Researcher: How does an antibody grip a surface where acidic side chains sit right beside hydrophobic ones, so that covering the greasy patches risks stripping water from the charges? That is the problem at this site on a bacterial putative pre-16S rRNA nuclease.

Target: MRILGIDYGEKRVGLAISSPVGFIAQGLPTIERMEGKDYLEELADVIKENEVEEIVVGLPKNMNGSIGEKAEEVLVLVETLKSKFNLPVHTFDERLTTVRAHRAMAGVKMSKKGKKKRVDMIAAQFILQAYLDQNSRSAEQDWEDE

Starting antibody Fv: VH: QVQLQQSGADLVRPGASVKLSCTASGFEITEYLIHWVKQRPEQGLEWIGRIEAGDGKTKYAPKFQDKATLTADTSSNTAYLQLSSLTSEDTAVYYCGRLVQGFSWGQGTTLTVSS VL: DIVMTQSQKLMSTSVGDRVSITCKASQIVEDLIAWYQQKPGQSPKPLIYLISTRLTGVPDRFTGSGSGTDFTLTINNVQSDDLADYFCLQFKPSLLTFGAGTKLELK

Predicted starting complex, target first:
């Protein structure tokens, strides 16, 4: 099962894909958003090339757990992805995943722009990995339909 | 069930201020953005702005920047729209709304500004 | 600012007809289009969001379509209960902009 993890941003879309076995999240190249260009077309290519069967999107809630402007945009994106690709789309609370990505980049020397791209990819990877880990626990304990 | 209950119709004089209320049930207003719109029959629907009740951050349409003030009281689960320096142009129906995870609008508050 | 244009202010129809209401955005809005129905004396009721997704309880005779800047709400087999004002709405980037509305009435 191939699951695509997404870290949605105004300027960049961080991406990760589950391994063919379905247990490990692997980073993919980040999509740069450009004025006048629809990133959903680039995303469609990624979905086709990787034979994606499910999408998980990080939900950037405010630290207090509320749905702010960024999270509202993500919830609209989630519905857009469901409609456009006819795939299951789930959210995952990403409040601490960006902090973990910055910690993973600690001590690494690179340009400010290169570091931001790497953080976005690592954040998508953490989102997807956490979802895969939670999904394993759910499957083990699940006596109800999903 | 997600509901937004708005205050009743109000009749006010030009130059006054008014504060319209919007009380949520079925969710906490700190969980979502609360949007406000104005409707005049000949001008259709106009977005006024929105509030993040949890941190008080607001955003306004340029037309309403100097007319409207959005606030919230999380203890009463209520959002507010204050309109100042009222004129006949402010005569309208005002709606509050939540636009994600269950689209819901309040029933509207009719405001009449008349001498 | 994004401008949403509904060029048809009034449309007359008959029960059983198929009606198409159009909405044009001044720039690309990435599927962030919703349609609202409003009957006299009532608040706006959402019908469709994200161009084509019907909200719960909305009959399947209501369909949405379009892409880029051109969007359409289609009502198949119009019923008398469908006579109302119809508005398009967009909220990119997290701003709400409404069309002026299209009134649907009987011939």
């Amino acid at each position: 099962m191939r699951i695509l993890g997404i870290d949605y941003g105004e300027k960049r879309v961080g991406l990760a894909i589950s391994s063919p076995v379905g247990f490990i999240a692997q980073g993919l190249p980040t999509i740069e958003r450009m004025e006048g260009k629809d990133y959903l077309e680039e995303l469609a290519d990624v979905i086709k090339e990787n034979e994606v069967e499910e999408i998980v999107v990080g939900l950037p809630k405010n630290m207090n757990g509320s749905i702010g402007e960024k999270a509202e945009e993500v919830l609209v994106l989630v519905e857009t992805l469901k409609s456009k690709f006819n795939l299951p789309v789930h959210t995952f609370d990403e409040r601490l995943t960006t902090v973990r990505a910055h910690r993973a980049m600690a001590g690494v020397k690179m340009s400010k722009k290169g570091k931001k791209k790497r953080v976005d990819m690592i954040a998508a990877q953490f989102i997807l990995q956490a979802y895969l880990d939670q999904n394993s626990r759910s499957a083990e304990q699940d006596w109800e339909d999903e | 069930q997600v509901q937004l209950q708005q205050s009743g119709a109000d009749l006010v004089r030009p130059g006054a201020s008014v504060k319209l209320s919007c009380t949520a049930s079925g969710f906490e207003i700190t969980e979502y953005l609360i949007h406000w719109v104005k409707q005049r029959p000949e001008q259709g629907l106009e977005w006024i702005g929105r509030i993040e009740a949890g941190d008080g951050k607001t955003k306004y349409a340029p037309k309403f920047q100097d007319k409207a003030t959005l606030t919230a009281d999380t203890s009463s689960n209520t959002a507010y729209l204050q309109l100042s320096s009222l004129t006949s142009e402010d005569t309208a129906v005002y709606y509050c709304g939540r636009l994600v995870q269950g689209f819901s609008w309040g029933q509207g508050t009719t405001l009449t500004v008349s001498s | 600012d994004i401008v949403m244009t509904q060029s048809q202010k009034l449309m007359s129809t008959s029960v059983g007809d198929r009606v198409s209401i159009t909405c044009k955005a001044s720039q690309i809005v990435e599927d962030l289009i919703a349609w609202y129905q409003q009957k006299p004396g009532q608040s706006p009721k959402p019908l469709i969001y994200l161009i084509s997704t019907r909200l719960t309880g909305v009959p399947d005779r209501f369909t949405g379509s379009g892409s880029g800047t051109d969007f359409t709400l289609t009502i198949n087999n119009v019923q008398s209960d469908d006579l109302a004002d119809y508005f398009c709405l967009q909220f990119k980037p997290s701003l709400l902009t409404f069309g002026a509305g299209t009134k649907l009435e009987l011939k």

Modeller: All structures and binding effects here are computed, not measured. Binder residues are marked HC for heavy chain or LC for light chain, and unmarked residues are the target's. Numbering runs sequentially along each chain, without an antibody scheme. The site centres on a helix bearing Glu69, Glu72, Glu73 and Glu79 alongside Leu75 and Val76, with Tyr39, Leu40 and a loop around Ile67 nearby.

Researcher: What about HC Leu33→Tyr with LC Pro93→Leu? The CDR-H1 leucine rests against Gly68 and Glu72, while the CDR-L3 proline grazes Glu69 and Glu73.

Modeller: This mutant underperforms the starting design in silico. No reliable bound structure emerges. Tyrosine may be too bulky there, but neither mutation can be singled out.

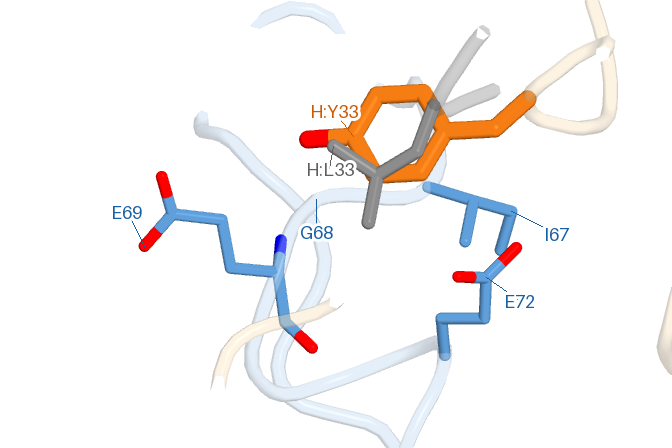
HC Leu33→Tyr near Ile67, Gly68, Glu69 and Glu72, with the old side chain gray, the new one orange and target residues blue. These views use one predicted model apiece and draw its polar contacts as dashes; a bond that most other predictions lack is treated as absent in the text.

Researcher: And HC Glu52→Arg with LC Tyr49→Asp? The CDR-H2 glutamate hydrogen-bonds to Asn62 and lies against Gly68, and the framework tyrosine skims Glu79.

Modeller: The pair is predicted to impair binding severely. The binder's placement is too uncertain to read contacts, so repulsion between the new aspartate and Glu79 is only a guess.

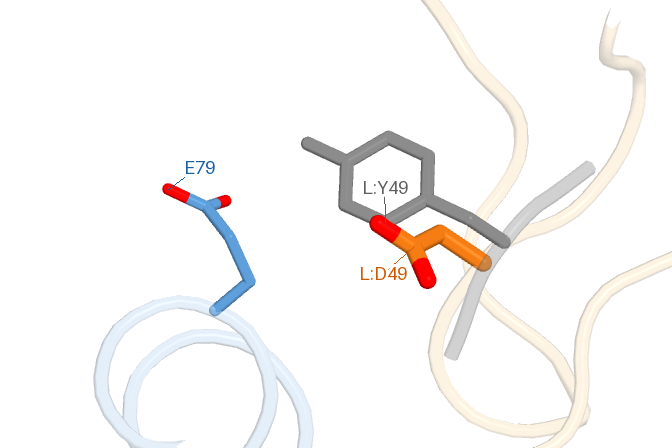
LC Tyr49→Asp beside target Glu79, with the mutant laid onto the earlier pose.

Researcher: What of HC Leu33→Ile with LC Glu30→Asp? That CDR-L1 glutamate forms a salt bridge with Arg33 and leans on Tyr39.

Modeller: Expected affinity is about the same. Isoleucine keeps leucine's contacts with Gly68 and Glu72, while the shorter aspartate hardly reaches Arg33. New packing, of HC Tyr32 on Leu75 and HC Gln101 on Glu79, may compensate.

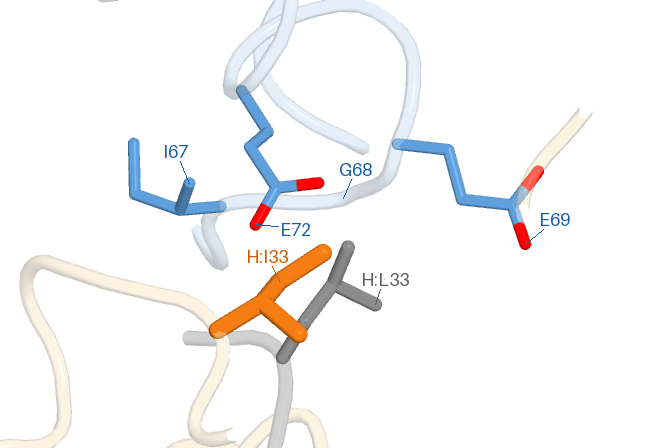
HC Leu33→Ile beside target Ile67, Gly68, Glu69 and Glu72.

Researcher: Suppose HC Leu33→Ile comes with LC Ser94→Pro, replacing a CDR-L3 serine that sits against Glu69?

Modeller: In silico, it performs much like the start. Both new residues preserve the old packing, which probably explains the tolerance, and HC Val100 shifts from Glu72 to Val76.

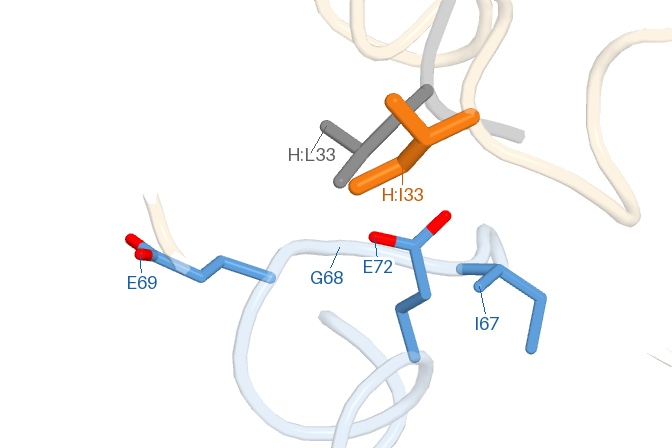
HC Leu33→Ile in this mutant, with target Ile67, Gly68, Glu69 and Glu72.

Researcher: How about LC Asp31→Tyr with LC Pro93→Ala? The CDR-L1 aspartate only brushes Thr80 and Lys84, as the proline does Glu69 and Glu73.

Modeller: Predicted binding is essentially unchanged, so the starting design remains the best design so far. Tyrosine hydrogen-bonds to Tyr39 and nestles against it, Leu40 and Thr80, while alanine makes no lasting contact. The added contacts don't explain the flat result.

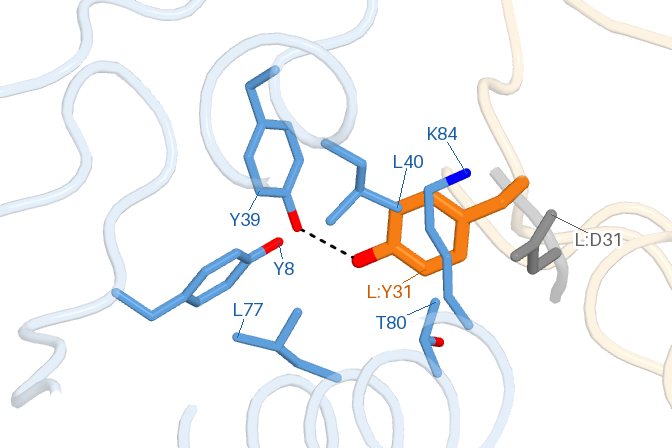
LC Asp31→Tyr among target Tyr8, Tyr39, Leu40, Leu77, Thr80 and Lys84.

Researcher: And LC Asp31→Phe with LC Leu32→His? Both old residues lie at the fringe of Thr80, the leucine also grazing Val76.

Modeller: Together they are expected to enhance affinity, and both carry forward in the best design so far. Phenylalanine settles against Leu40, histidine has no stable partner, and LC Ser94 gains a hydrogen bond to Glu69. Covering Leu40 with a nonpolar ring plausibly helps. However, tyrosine reaches it too without a net gain, so the accompanying mutations may matter.

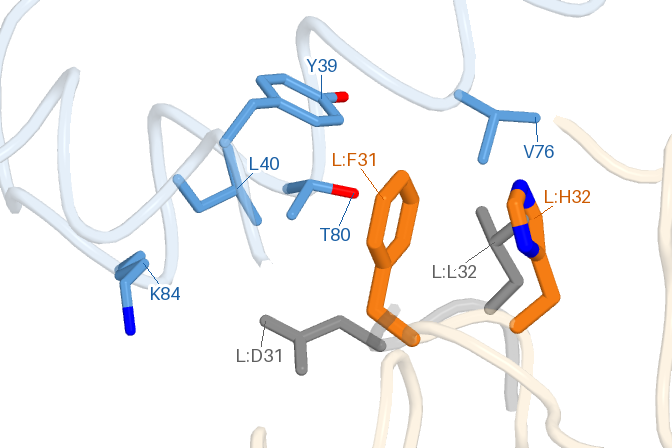
LC Asp31→Phe and LC Leu32→His near target Tyr39, Leu40, Val76, Thr80 and Lys84.

Researcher: From there, what do HC Gln101→Asp and LC Pro93→Asp do? The CDR-H3 glutamine now just reaches Glu79, and the proline just reaches Glu69.

Modeller: They are predicted to impair binding. HC Asp101 holds no steady contact, and LC Asp93 lies close to Glu73. LC Ser94 swings from Glu69 to Glu72, and HC Lys59 loses its salt bridge to Glu69. Extra negative charge may unsettle this acidic region.

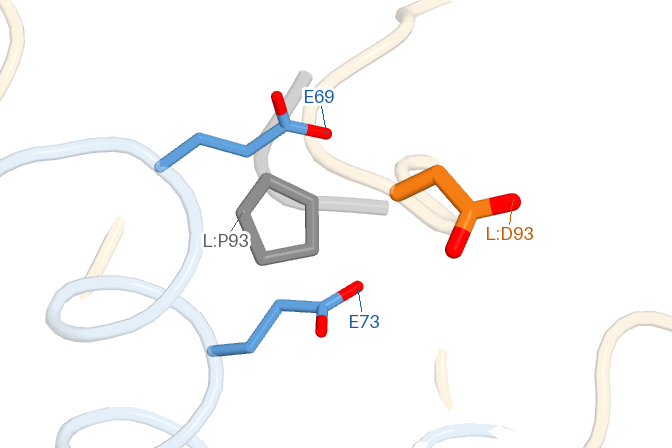
LC Pro93→Asp near target Glu69 and Glu73, with the old binder laid onto the new pose.

Researcher: What about LC His32→Tyr with LC Pro93→Leu? The histidine has no regular partner, and the proline only skims Glu69.

Modeller: In silico, this underperforms the best design so far. Tyrosine hydrogen-bonds to Tyr8 and meets Val76, while leucine brushes Glu10, Glu69 and Glu73. Again HC Lys59 and LC Ser94 let go of Glu69, which may outweigh the gains.

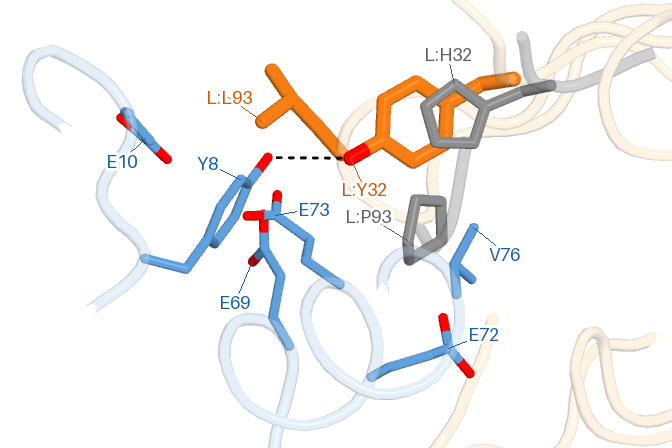
LC His32→Tyr and LC Pro93→Leu with target Tyr8, Glu10, Glu69, Glu72, Glu73 and Val76.

Researcher: And HC Leu33→Tyr with LC Leu50→Gln? The first leucine covers Ile67, Gly68 and Glu72, and the second, in CDR-L2, rests on Thr80.

Modeller: This is expected to reduce affinity sharply, and it yields no dependable pose. Both mutants with HC Tyr33 share that trait, suggesting that the ring fits poorly, though it never appears alone.

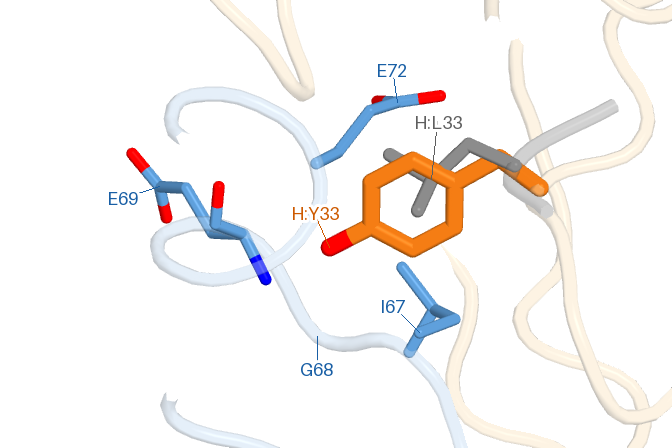
HC Leu33→Tyr beside target Ile67, Gly68, Glu69 and Glu72.

Researcher: What does HC Glu52→Asn do by itself? Here the glutamate lies against Gly68.

Modeller: It underperforms in silico. Asparagine hydrogen-bonds to Ser66 and the backbone of Ile67, but HC Leu33 slips from Ile67 toward Glu69, and LC Ser94 loses its hydrogen bond to Glu69. Perhaps the shorter side chain makes its bonds at the expense of the surrounding fit.

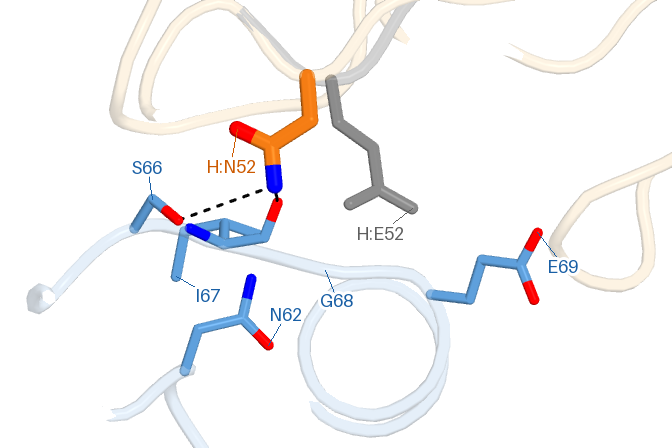
HC Glu52→Asn among target Asn62, Ser66, Ile67, Gly68 and Glu69.

Researcher: How about LC Phe31→Leu with LC Thr53→Ile? The ring touches Leu40, and the CDR-L2 threonine grazes Ser83.

Modeller: The combination is predicted to impair binding. Leucine contacts Leu40 and Thr80, and isoleucine sits against Ser83, so the contacts offer no clear explanation. A flat ring may suit this patch better, but the effects are not separated.

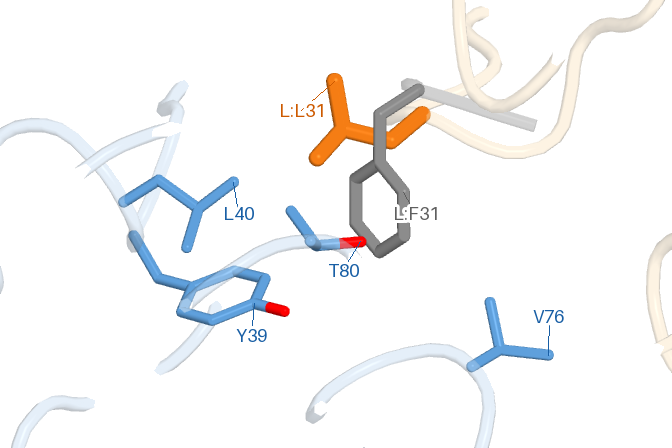
LC Phe31→Leu near target Tyr39, Leu40, Val76 and Thr80.

Researcher: And LC Pro93→His with LC Ser94→Ile? The proline brushes Glu69, while the serine presses against it and donates a hydrogen bond.

Modeller: These are expected to reduce affinity. Histidine finds no lasting contact, and isoleucine scarcely meets Glu69. Trading a hydroxyl for a bulky hydrocarbon beside a carboxylate is a plausible cost.

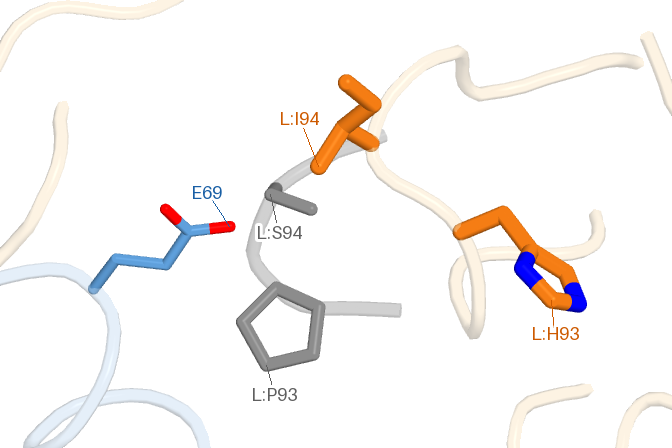
LC Ser94→Ile and LC Pro93→His near target Glu69, with the old binder laid onto the new pose.

Researcher: What about HC Arg50→Val alone? This CDR-H2 arginine forms a salt bridge with Glu69.

Modeller: The mutant underperforms in silico. Valine, short and uncharged, makes no consistent contact with the target, so the missing salt bridge is the likely cause.

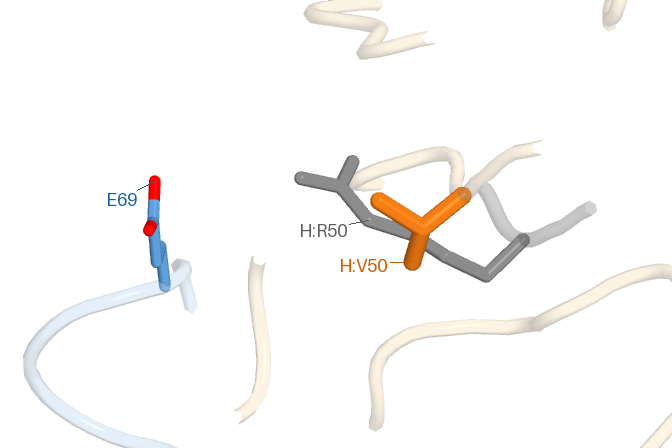
HC Arg50→Val beside target Glu69.

Researcher: And HC Val100→Arg alone? This CDR-H3 valine leans on Leu75.

Modeller: It is predicted to improve binding greatly, and this mutant becomes the best design so far. Arginine lies along Glu72, Leu75 and Val76 and forms a salt bridge with Glu72. It seems to answer both demands of the helix, with a hydrocarbon stem for the greasy residues and a positive tip for the acid. Elsewhere, LC Ile28 meets Gly36, and the HC Gly54 backbone hydrogen-bonds to Asn64.

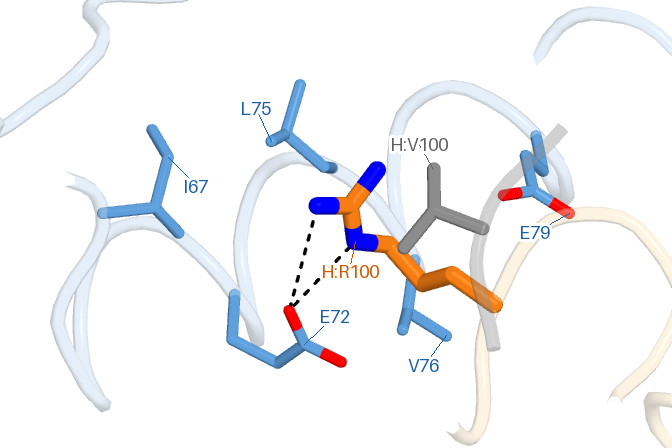
HC Val100→Arg among target Ile67, Glu72, Leu75, Val76 and Glu79.

Researcher: With that arginine kept, what of HC Tyr32→Asp and LC Ser94→Gly? The CDR-H1 tyrosine lightly touches Ile67 and Glu72, and the serine now only skims Glu69.

Modeller: The pair underperforms by a wide margin in silico. Glycine still skims Glu69, but aspartate puts negative charge near Glu72, and HC Arg100 loses both its salt bridge and its packing there. That disruption probably dominates, although glycine's flexibility could contribute.

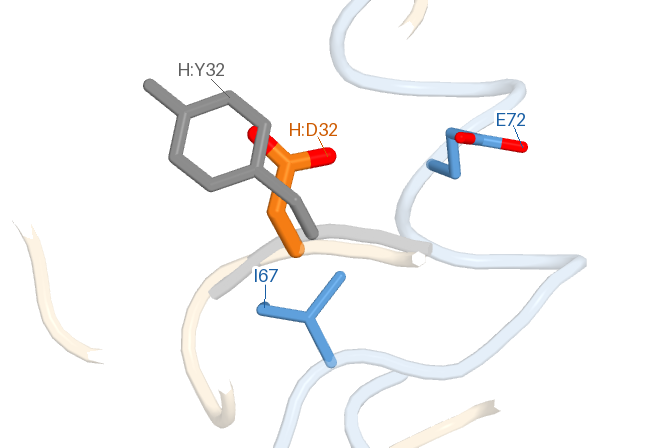
HC Tyr32→Asp beside target Ile67 and Glu72.

Researcher: And HC Asp55→Glu with LC Pro93→Asp? The CDR-H2 aspartate hydrogen-bonds to Asn62, and the proline now rests on Glu73.

Modeller: Expected affinity hardly moves, and neither mutation is kept. HC Glu55 lies against Asn62 without the hydrogen bond. LC Asp93 and LC Glu30 both sit near the like-charged Glu73, perhaps offset by a new hydrogen bond from LC His32 to that residue.

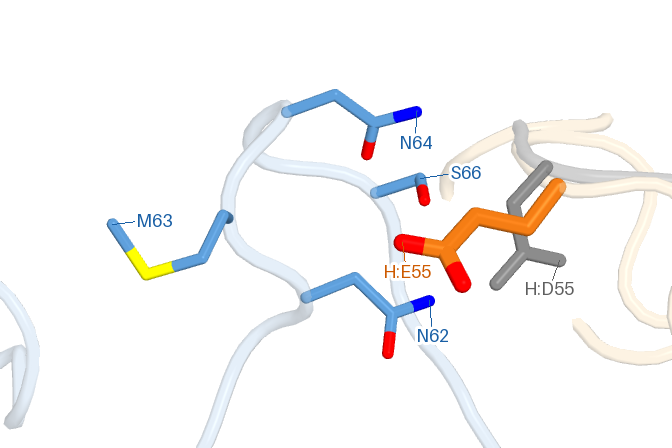
HC Asp55→Glu near target Asn62, Met63, Asn64 and Ser66.

Researcher: Which design is best overall?

Modeller: The one carrying LC Asp31→Phe, LC Leu32→His and HC Val100→Arg. It far outperforms the start in silico, and its interface is modelled with confidence.

Final design: VH: QVQLQQSGADLVRPGASVKLSCTASGFEITEYLIHWVKQRPEQGLEWIGRIEAGDGKTKYAPKFQDKATLTADTSSNTAYLQLSSLTSEDTAVYYCGRLRQGFSWGQGTTLTVSS VL: DIVMTQSQKLMSTSVGDRVSITCKASQIVEFHIAWYQQKPGQSPKPLIYLISTRLTGVPDRFTGSGSGTDFTLTINNVQSDDLADYFCLQFKPSLLTFGAGTKLELK

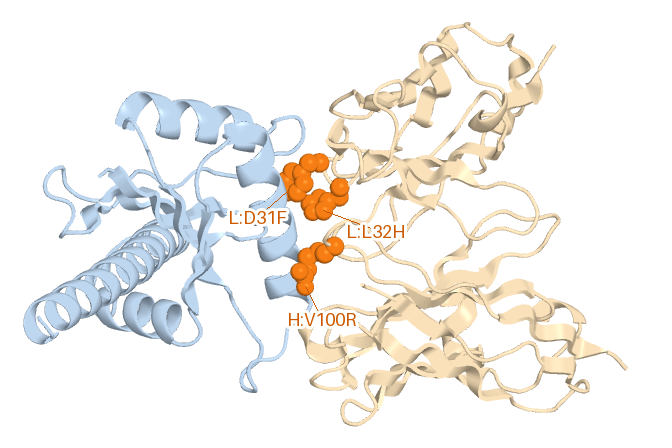
The whole final complex, with the target pale blue, the binder pale orange and side chains that differ from the start as orange spheres.

Researcher: So what does this target want from a binder?

Modeller: The predictions favor long, positive side chains facing the acidic helix. The clearest evidence is for HC Arg100, pairing with Glu72 while covering Leu75 and Val76, and HC Arg50, pairing with Glu69 alongside HC Lys59. At HC position 33, a medium aliphatic residue, leucine or isoleucine, fits over Gly68 and Glu72. The neighboring target loop takes hydrogen bonds, from HC Glu52 and HC Asp55 at Asn62 and from the binder's backbone at Asn64 and Ile67.

On the light chain, the favored design sets the ring of LC Phe31 against Leu40, Val76, Leu77 and Thr80, though its benefit is inseparable from that of LC His32. LC Glu30 pairs with Arg33, while LC Tyr49 and LC Leu50 cover Glu79.

The predictions argue against giving up the salt bridges to Glu69 or Glu72, and against asparagine at HC position 52. Less certainly, because the mutations come in pairs, they disfavor tyrosine at HC position 33, an acid at HC position 32 and a bulky hydrophobe at LC position 94. Extra contacts alone are not enough: the favored designs cover the hydrophobic patches while keeping Glu69 and Glu72 partnered.